Nanobody substitutions against a Kiloniella DUF1476 protein

The target is a DUF1476 domain-containing protein from Kiloniella: MTTAFNELEKAHENKFQHDLELQFRAKARRNHMVGLWAAELLGLKNGEAHRYAEELVGLHIKDTGWQQIHQRILSDFSHRGVQKSAHQIERTIHELMAEADYQIRNA

The starting binder is a 117-residue nanobody: EVQLVESGGGLVQPGGSLRLSCAASGGDTDLIRMGWFRQAPGKEREFVAAILTVLGSTAYADSVKGRFTISADNSKNTAYLQMNSLKPEDTAVYYCAKMLGNRVVDWGQGTLVTVSS

Modelled complex:
């Protein structure tokens, strides 16, 4: 009985830690995919595109929400003449969050 | 509400090739996860190919692997299906689809492909 109770408590703690790990991985994957999407529209290729995506993942590590990613992309699109509104960029970020969640949970 | 319009269908001989296009317009035109499905006369609509555009990851039905190639160009809001080595059993109406995960959230109108002598 004590052993079974301890195993249940440990399972609850492991699920909580597992959920936090999934969320962290999903946000990093989202930011990477958002970066690749934006890089395509900015005309960046190969290594430049990957460096851009890594920069956006780095913003996530600094414990900022999607808003900092949104502002960075909005500014870069404005400078390069990419015609996407703030709303369109936000929609893509949310869509790619859903895609990242799908990938992480079904990998 | 996005509108998906397929084009490029037609009559082609066995062994021939066709390239289908799927142009997105209206609402959300960013192509993230896209698919092609087909429906032969009297049959259920079936999966053909899918792409996650930002990573270039693709998946194909076994019956088309090695013959069909899905691609996309977000600068043109267009997805493509290159169909090579066509067979009579490839005859169907081909539908473009916008996907969220494995679920289709928007369908195109379809374009007819007929493979016949």
């Amino acid at each position: 009985m004590t052993t079974a109770f301890n195993e249940l408590e440990k399972a609850h703690e492991n699920k909580f830690q597992h959920d936090l790990e999934l969320q962290f991985r999903a946000k990093a994957r989202r930011n990477h995919m958002v970066g690749l999407w934006a890089a395509e529209l900015l005309g960046l290729k190969n290594g430049e595109a990957h460096r851009y995506a890594e920069e956006l993942v780095g913003l996530h590590i600094k414990d900022t929400g999607w808003q900092q990613i949104h502002q960075r992309i909005l500014s870069d699109f404005s400078h390069r003449g990419v015609q996407k509104s703030a709303h369109q960029i936000e929609r893509t970020i949310h869509e790619l969050m859903a895609e990242a969640d799908y990938q992480i949970r079904n990998a | 509400e996005v509108q998906l319009v397929e084009s490029g269908g037609g009559l082609v001989q066995p062994g021939g090739s066709l390239r289908l296009s799927c142009a997105a317009s209206g609402g959300d035109t960013d192509l993230i996860r896209m698919g092609w499905f087909r429906q032969a006369p009297g049959k259920e609509r079936e999966f053909v190919a899918a792409i996650l555009t930002v990573l270039g990851s693709t998946a194909y039905a076994d019956s088309v692997k090695g013959r069909f190639t899905i691609s996309a160009d977000n600068s043109k809001n267009t997805a493509y299906l290159q169909m090579n080595s066509l067979k009579p059993e490839d005859t169907a109406v081909y539908y473009c689809a916008k996907m969220l995960g494995n679920r289709v959230v928007d369908w195109g109108q379809g374009t007819l492909v007929t493979v016949s002598s």

The site is mostly helical. It includes target Met33, Trp37 and Leu96, the loop residue Lys84, and a stretch from Arg91 to Tyr102 containing the acidic Glu95 and Glu99. Numbering is sequential along each chain, not by an antibody scheme. All structures and outcomes here are computed, not measured.

1. Problem: Binder Thr29 grazes target Lys84, binder Asp30 forms a salt bridge with that lysine and hydrogen bonds with target Trp37 and Thr92, and binder Ile32 rests on target Glu95 and Leu96. Does T29W/D30M/I32N reduce binding? Solution: Yes, predicted binding falls far below that of the start. No reliable pose emerges. Losing both polar and hydrophobic contacts in CDR1 may explain this, but no substitution can be singled out.

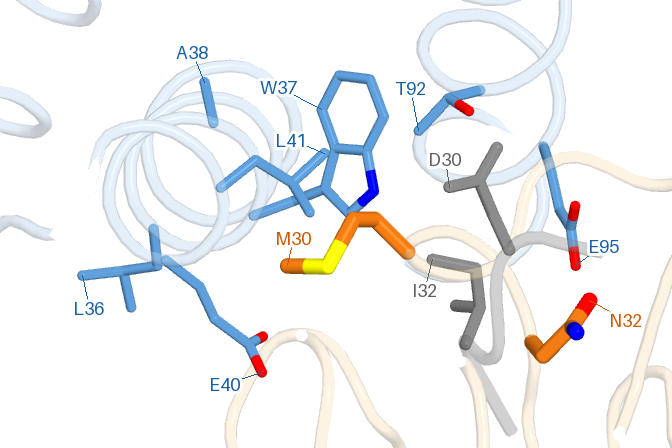
D30M/I32N overlaid on the earlier pose near target Trp37, Thr92 and Glu95, with old side chains gray, new ones orange and target residues blue. Throughout, dashed lines are the polar contacts of just the one model drawn; the text counts only contacts that most of the models share.

2. Problem: D30G alone removes the binder side chain that engages target Trp37, Lys84 and Thr92. Where does this candidate stand relative to the start? Solution: Ahead in predicted binding, so it becomes the current lead. The glycine backbone hydrogen-bonds to target Thr92, while binder Thr29 gains contacts with target Arg91, Thr92 and Glu95. Binder Asp28 also escapes the like charge of target Glu95. Glycine probably lets the loop settle differently.

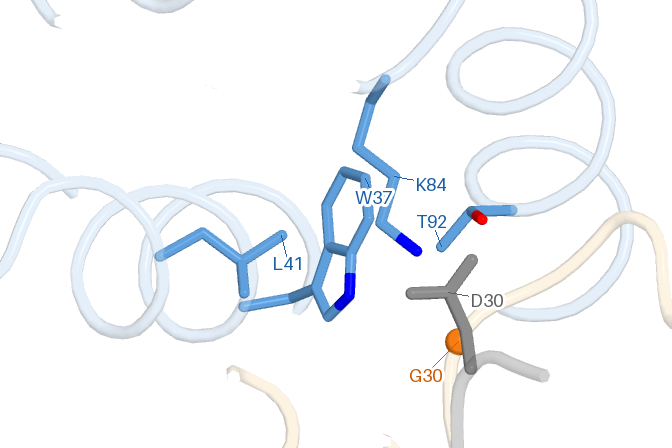
D30G beside target Trp37, Lys84 and Thr92.

3. Problem: Binder Ile32 lies against target Glu95, Leu96 and Glu99, binder Leu55 meets target Met33, and binder Asn102 hydrogen-bonds to target Tyr102. Does I32V/L55S/N102D cost any binding? Solution: Yes, a great deal is predicted to be lost, and the binder cannot be placed with confidence. Trimming hydrophobic contacts while adding an acid near an acidic helix may be responsible.

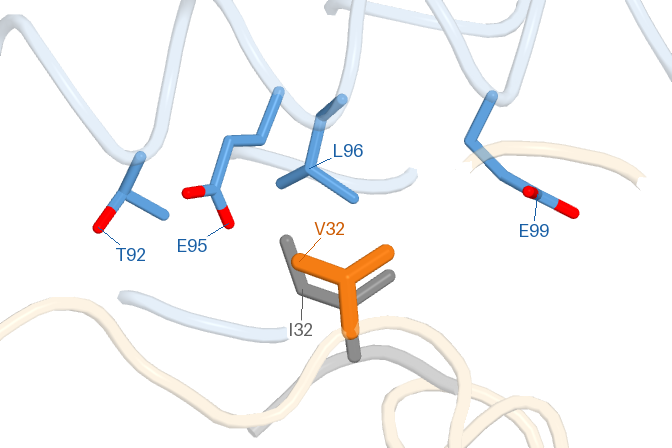
I32V among target Glu95, Leu96 and Glu99.

4. Problem: Binder Gly30 bonds through its backbone to target Thr92, binder Leu100 rests on target Glu95, and binder Gly101 hardly reaches target Glu99 and Tyr102. Does G30D/L100Y/G101V reduce binding? Solution: No, predicted binding increases, and this becomes the current lead. Binder Asp30 recovers target Trp37 and Lys84, though binder Thr29 gives up its new contacts. The tyrosine covers target Glu95 and Ala98, the valine meets target Ala98, Glu99 and Tyr102, and binder Val54 gains target Leu96. Fuller CDR3 packing is a plausible cause, although the three substitutions are not separated.

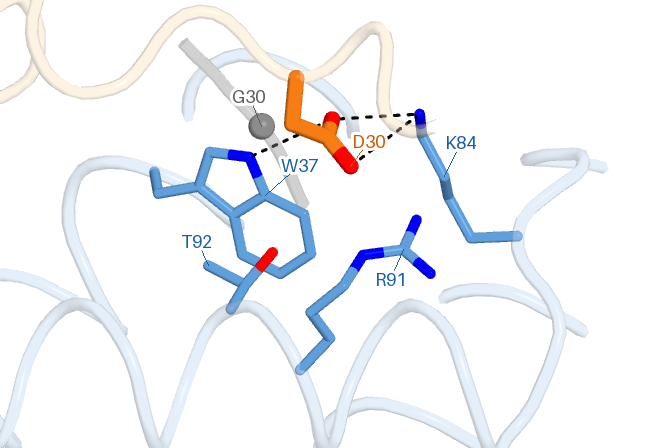
G30D beside target Trp37, Lys84 and Thr92.

5. Problem: Binder Asp30 pairs with target Lys84, binder Leu52 leans on target Glu99, and binder Val101 contacts target Ala98, Glu99 and Tyr102. Where does D30R/L52N/V101D stand against the current lead? Solution: Far behind in predicted binding, with no dependable pose. Arginine near a lysine and aspartate near a glutamate could both be repelled, and asparagine may pack less well than leucine.

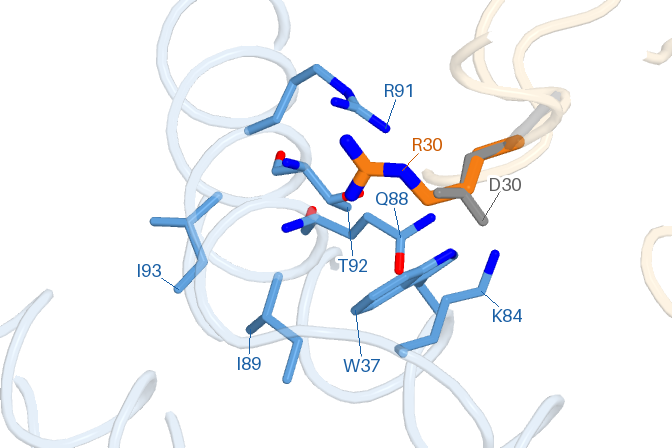
D30R overlaid on the earlier pose near target Trp37, Lys84 and Arg91.

6. Problem: Binder Val101 nestles against target Ala98, Glu99 and Tyr102. Does V101R cost anything in binding? Solution: Yes, the predicted loss is large. Arginine keeps only target Tyr102, and binder Tyr100 comes off target Glu95. Despite the nearby acids, compact packing appears to matter more here than positive charge.

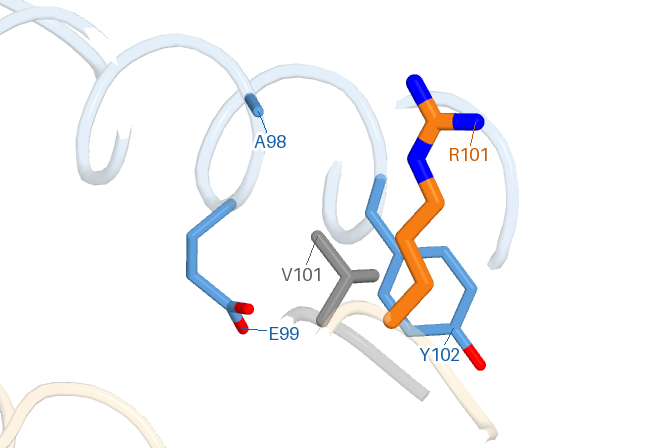
V101R beside target Ala98, Glu99 and Tyr102.

7. Problem: Binder Asp28 forms a salt bridge with target Arg91, binder Leu52 touches target Glu99, and binder Val54 sits among target Met33, Trp37 and Leu96. Does D28W/L52W/V54I reduce binding? Solution: Yes, modelled binding drops sharply. The pose changes, with binder Trp52 now on target Trp37 and Glu40, and binder positions 28 and 54 lacking stable contacts. The added bulk may not fit the earlier arrangement.

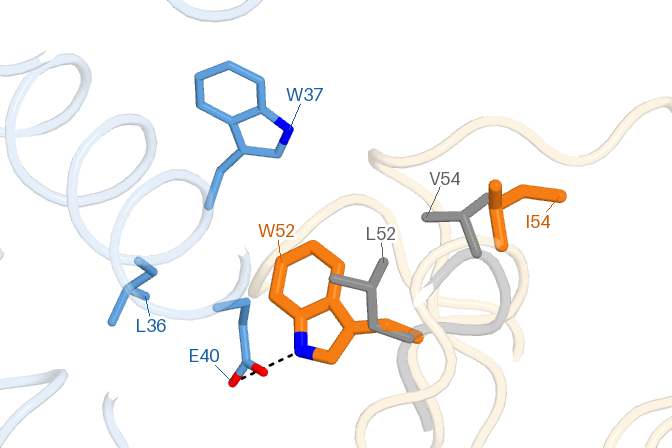
L52W/V54I near target Leu36, Trp37 and Glu40, with the old binder overlaid on the new pose.

8. Problem: Binder Lys98 only brushes target Glu95. Where does K98N stand relative to the current lead? Solution: Far behind in computed binding, and its placement is uncertain. So faint a contact does not explain the loss. However, this lysine forms a salt bridge with target Glu95 in the starting design, so its charge may help attract the acidic helix.

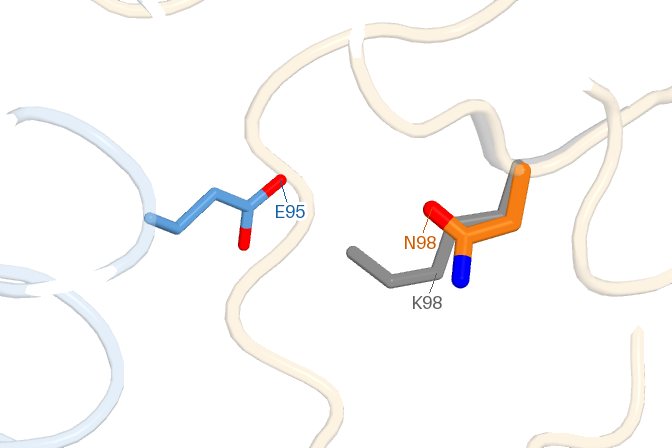
K98N overlaid on the earlier pose near target Glu95.

9. Problem: Binder Arg33 makes a salt bridge with target Glu99. Does R33L cost any binding? Solution: Yes, predicted binding suffers heavily. Leucine scarcely reaches that glutamate, and binder Val101 stops packing against it. Binder Lys98 gains a salt bridge with target Glu95, but this apparently cannot replace the lost charge pair.

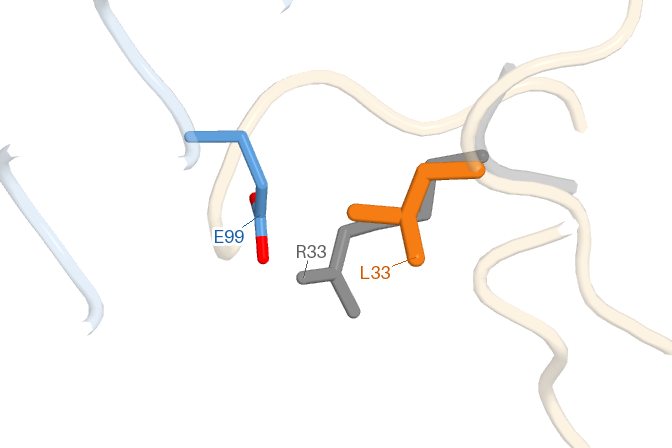
R33L beside target Glu99.

10. Problem: Binder Asp28 pairs with target Arg91, while binder Tyr100 and Val101 together cover target Glu95, Ala98, Glu99 and Tyr102. Does D28N/Y100E/V101T reduce binding? Solution: Yes, a steep reduction is predicted. The asparagine stays against target Arg91 and hydrogen-bonds to target Glu95, but the glutamate finds no lasting partner and the threonine retains only target Tyr102. Lost CDR3 packing and charge repulsion probably outweigh the new polar contacts.

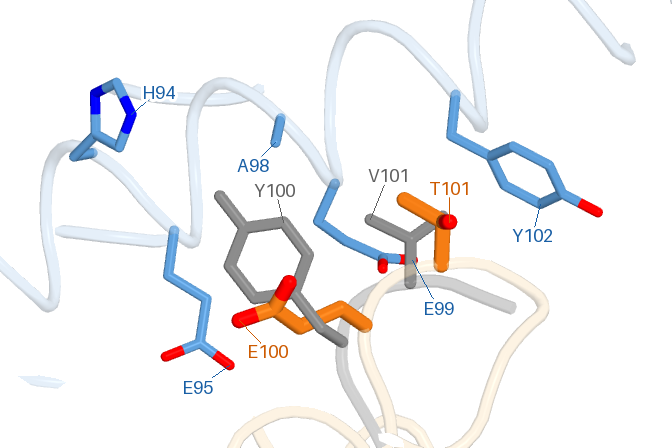
Y100E/V101T near target Glu95, Ala98, Glu99 and Tyr102.

11. Problem: Binder Val54 occupies the hydrophobic patch of target Met33, Trp37 and Leu96. Where does V54F stand against the current lead? Solution: Behind it in predicted binding. Phenylalanine keeps those partners and adds target Leu36, but binder Ile32 loses target Leu96. The ring may gain its reach by disturbing neighbouring packing.

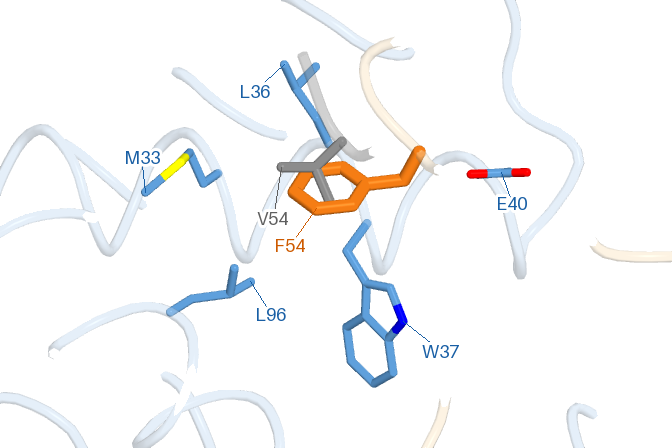
V54F among target Met33, Leu36, Trp37 and Leu96.

12. Problem: V54I adds just one carbon to the binder valine that contacts target Met33, Trp37 and Leu96. Does it cost anything? Solution: Yes, the model shows weaker binding. Isoleucine keeps target Met33 and Trp37 but trades target Leu96 for Leu36, suggesting that even a little extra bulk sits differently here.

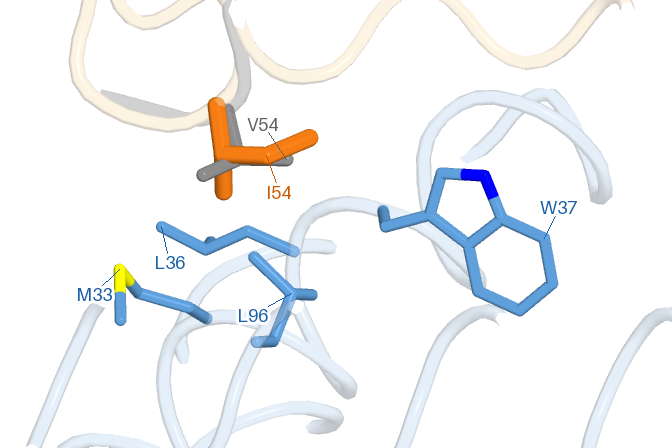
V54I among target Met33, Leu36, Trp37 and Leu96.

13. Problem: V54L moves the side-chain branch farther from the binder backbone at the same hydrophobic patch. Does it reduce binding? Solution: Yes, predicted binding falls greatly. Leucine still meets target Met33, Trp37 and Leu96, but binder Asp28 loses target Arg91 and binder Val101 loses target Glu99. Accommodating the longer side chain may shift distant parts of the interface.

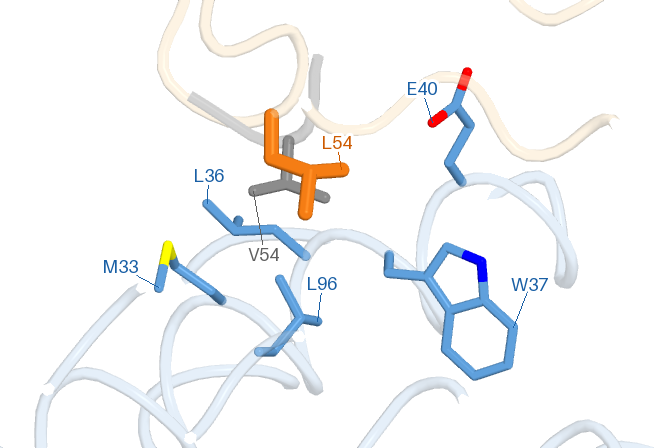
V54L among target Met33, Trp37 and Leu96.

14. Problem: Binder Val101 touches target Ala98, Glu99 and Tyr102. Where does V101L stand relative to the current lead? Solution: It trails in predicted binding. Leucine keeps target Ala98 and Tyr102 but misses Glu99. Hydrophobicity alone seems insufficient, and valine's short, branched shape probably fits better.

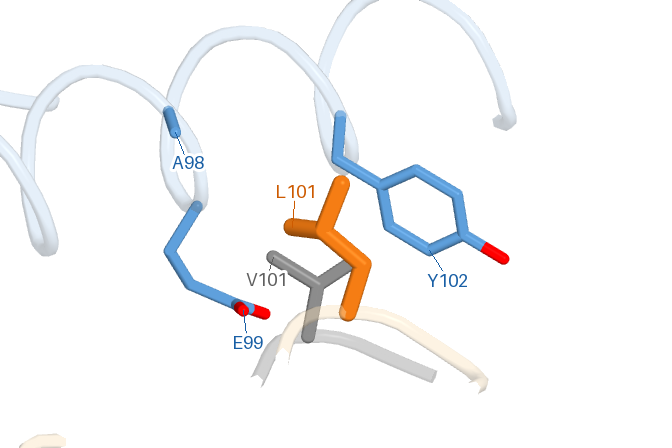
V101L beside target Ala98, Glu99 and Tyr102.

15. Problem: Binder Tyr100 lies across target Glu95 and Ala98. Does Y100K cost any binding? Solution: Yes, a loss is predicted. Lysine only skims target Glu95 and Glu99 without forming a salt bridge, and binder Val101 slips off target Glu99. The ring's broad packing surface seems more useful than a complementary charge.

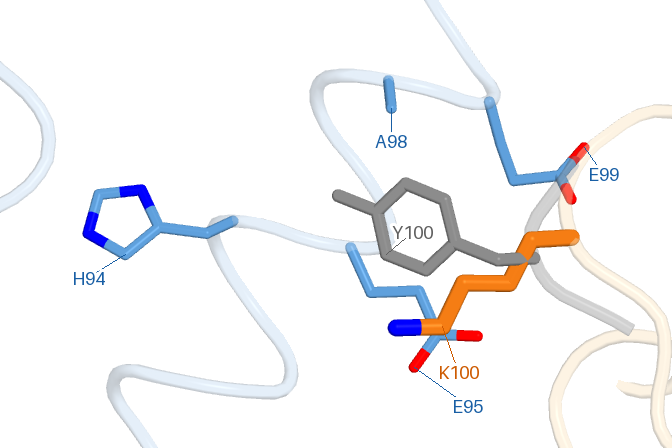
Y100K near target Glu95, Ala98 and Glu99.

16. Problem: Binder Lys98 grazes target Glu95, and binder Tyr100 and Val101 line the target helix from Glu95 to Tyr102. Does K98F/Y100K/V101R reduce binding? Solution: Yes, computed binding is far weaker. Binder Lys100 and Arg101 both form salt bridges with target Glu95, but the phenylalanine has no consistent contact, and binder Ile32 and Val54 each lose some packing. Exposed salt bridges must compete with water, and may repay too little of what is lost.

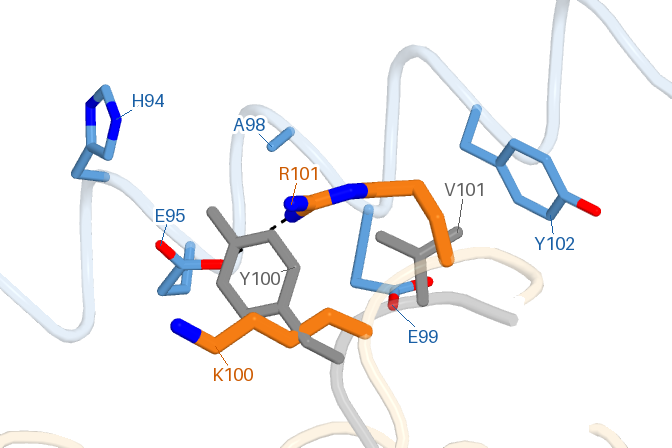
Y100K/V101R near target Glu95, Ala98, Glu99 and Tyr102.

17. Problem: Binder Met99 lightly touches target Glu95, binder Tyr100 covers target Glu95 and Ala98, and binder Arg103 has no regular partner. Where does M99R/Y100L/R103S stand against the current lead? Solution: Far behind in predicted binding, with no trustworthy pose. Earlier leads dock with leucine at binder position 100, so the other substitutions may disturb CDR3, but the contacts cannot settle this.

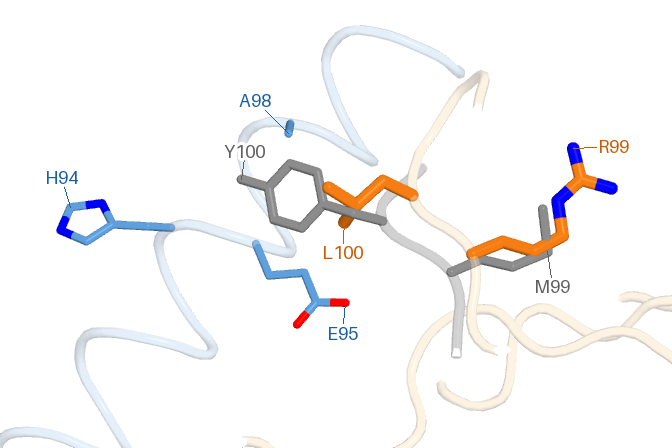
M99R/Y100L near target His94, Glu95 and Ala98.

18. Problem: Binder Asp28 forms a salt bridge with target Arg91 but lies near the like charge of target Glu95. Does D28N cost anything? Solution: No, predicted binding holds about level, and the current lead stays. Asparagine rests against target Arg91 and hydrogen-bonds to it, so lost attraction and relieved repulsion may cancel. This also points toward the CDR3 substitutions as the trouble in candidate 10.

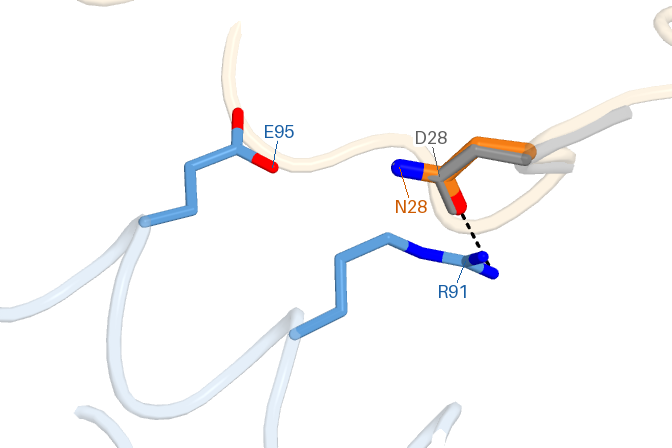
D28N beside target Arg91 and Glu95.

19. Problem: Binder Asp30 engages target Trp37 and Lys84, binder Leu52 meets target Glu99, and binder Leu55 meets target Met33. Does D30Y/L52F/L55F reduce binding? Solution: Yes, predicted binding is much weaker. The rings reach widely: binder Tyr30 to target Trp37, Glu40 and Leu41, binder Phe52 to target Met33, Leu96 and Glu99, and binder Phe55 to target His32, Met33 and Leu36. Yet binder Asp28 stops packing against target Arg91, and binder Ile32 loses target Leu96. The extra bulk may spoil the existing fit.

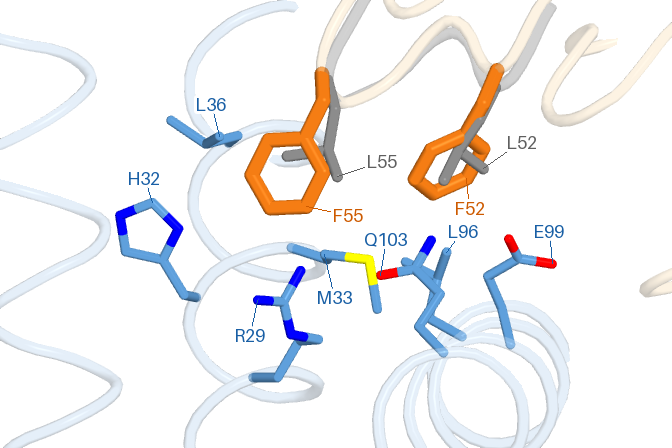
L52F/L55F near target His32, Met33, Leu36, Leu96 and Glu99.

The best design is candidate 4, which is predicted to bind far better than the start, with moderate confidence in its modelled interface. Because D30G is reversed, it differs from the start only by L100Y/G101V: EVQLVESGGGLVQPGGSLRLSCAASGGDTDLIRMGWFRQAPGKEREFVAAILTVLGSTAYADSVKGRFTISADNSKNTAYLQMNSLKPEDTAVYYCAKMYVNRVVDWGQGTLVTVSS

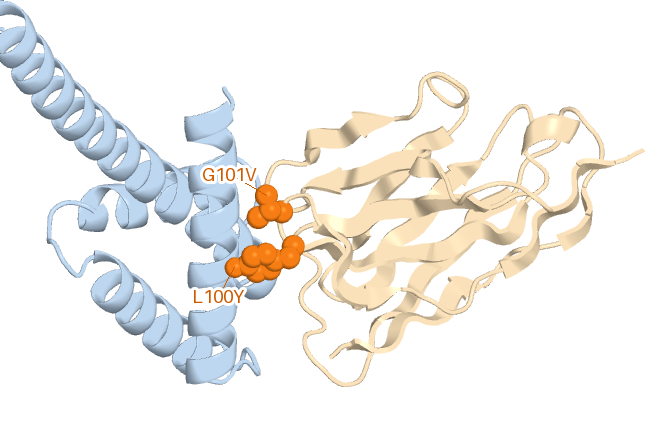
The final complex, with the target pale blue, the binder pale orange and the L100Y/G101V side chains as orange spheres.

The predictions favor a binder that combines closely fitted packing with a few well-placed charges. In CDR3 they favor an aromatic Tyr100 and a compact Val101 against target Glu95, Ala98, Glu99 and Tyr102. At binder position 54, valine suits target Met33, Trp37 and Leu96 better than any larger side chain tried. Binder Ile32, Leu52 and Leu55 supply further hydrophobic packing, although none is tested alone.

They also favor keeping binder Arg33 opposite target Glu99, and binder Lys98 near target Glu95. Binder position 28 accepts aspartate or asparagine beside target Arg91, and binder position 30 works as aspartate by target Trp37 and Lys84 or, in the starting background, as glycine. The changes to avoid are removing those two positive charges, enlarging binder position 54, putting charges at binder positions 100 and 101, and crowding CDR1 and CDR2 with several large rings.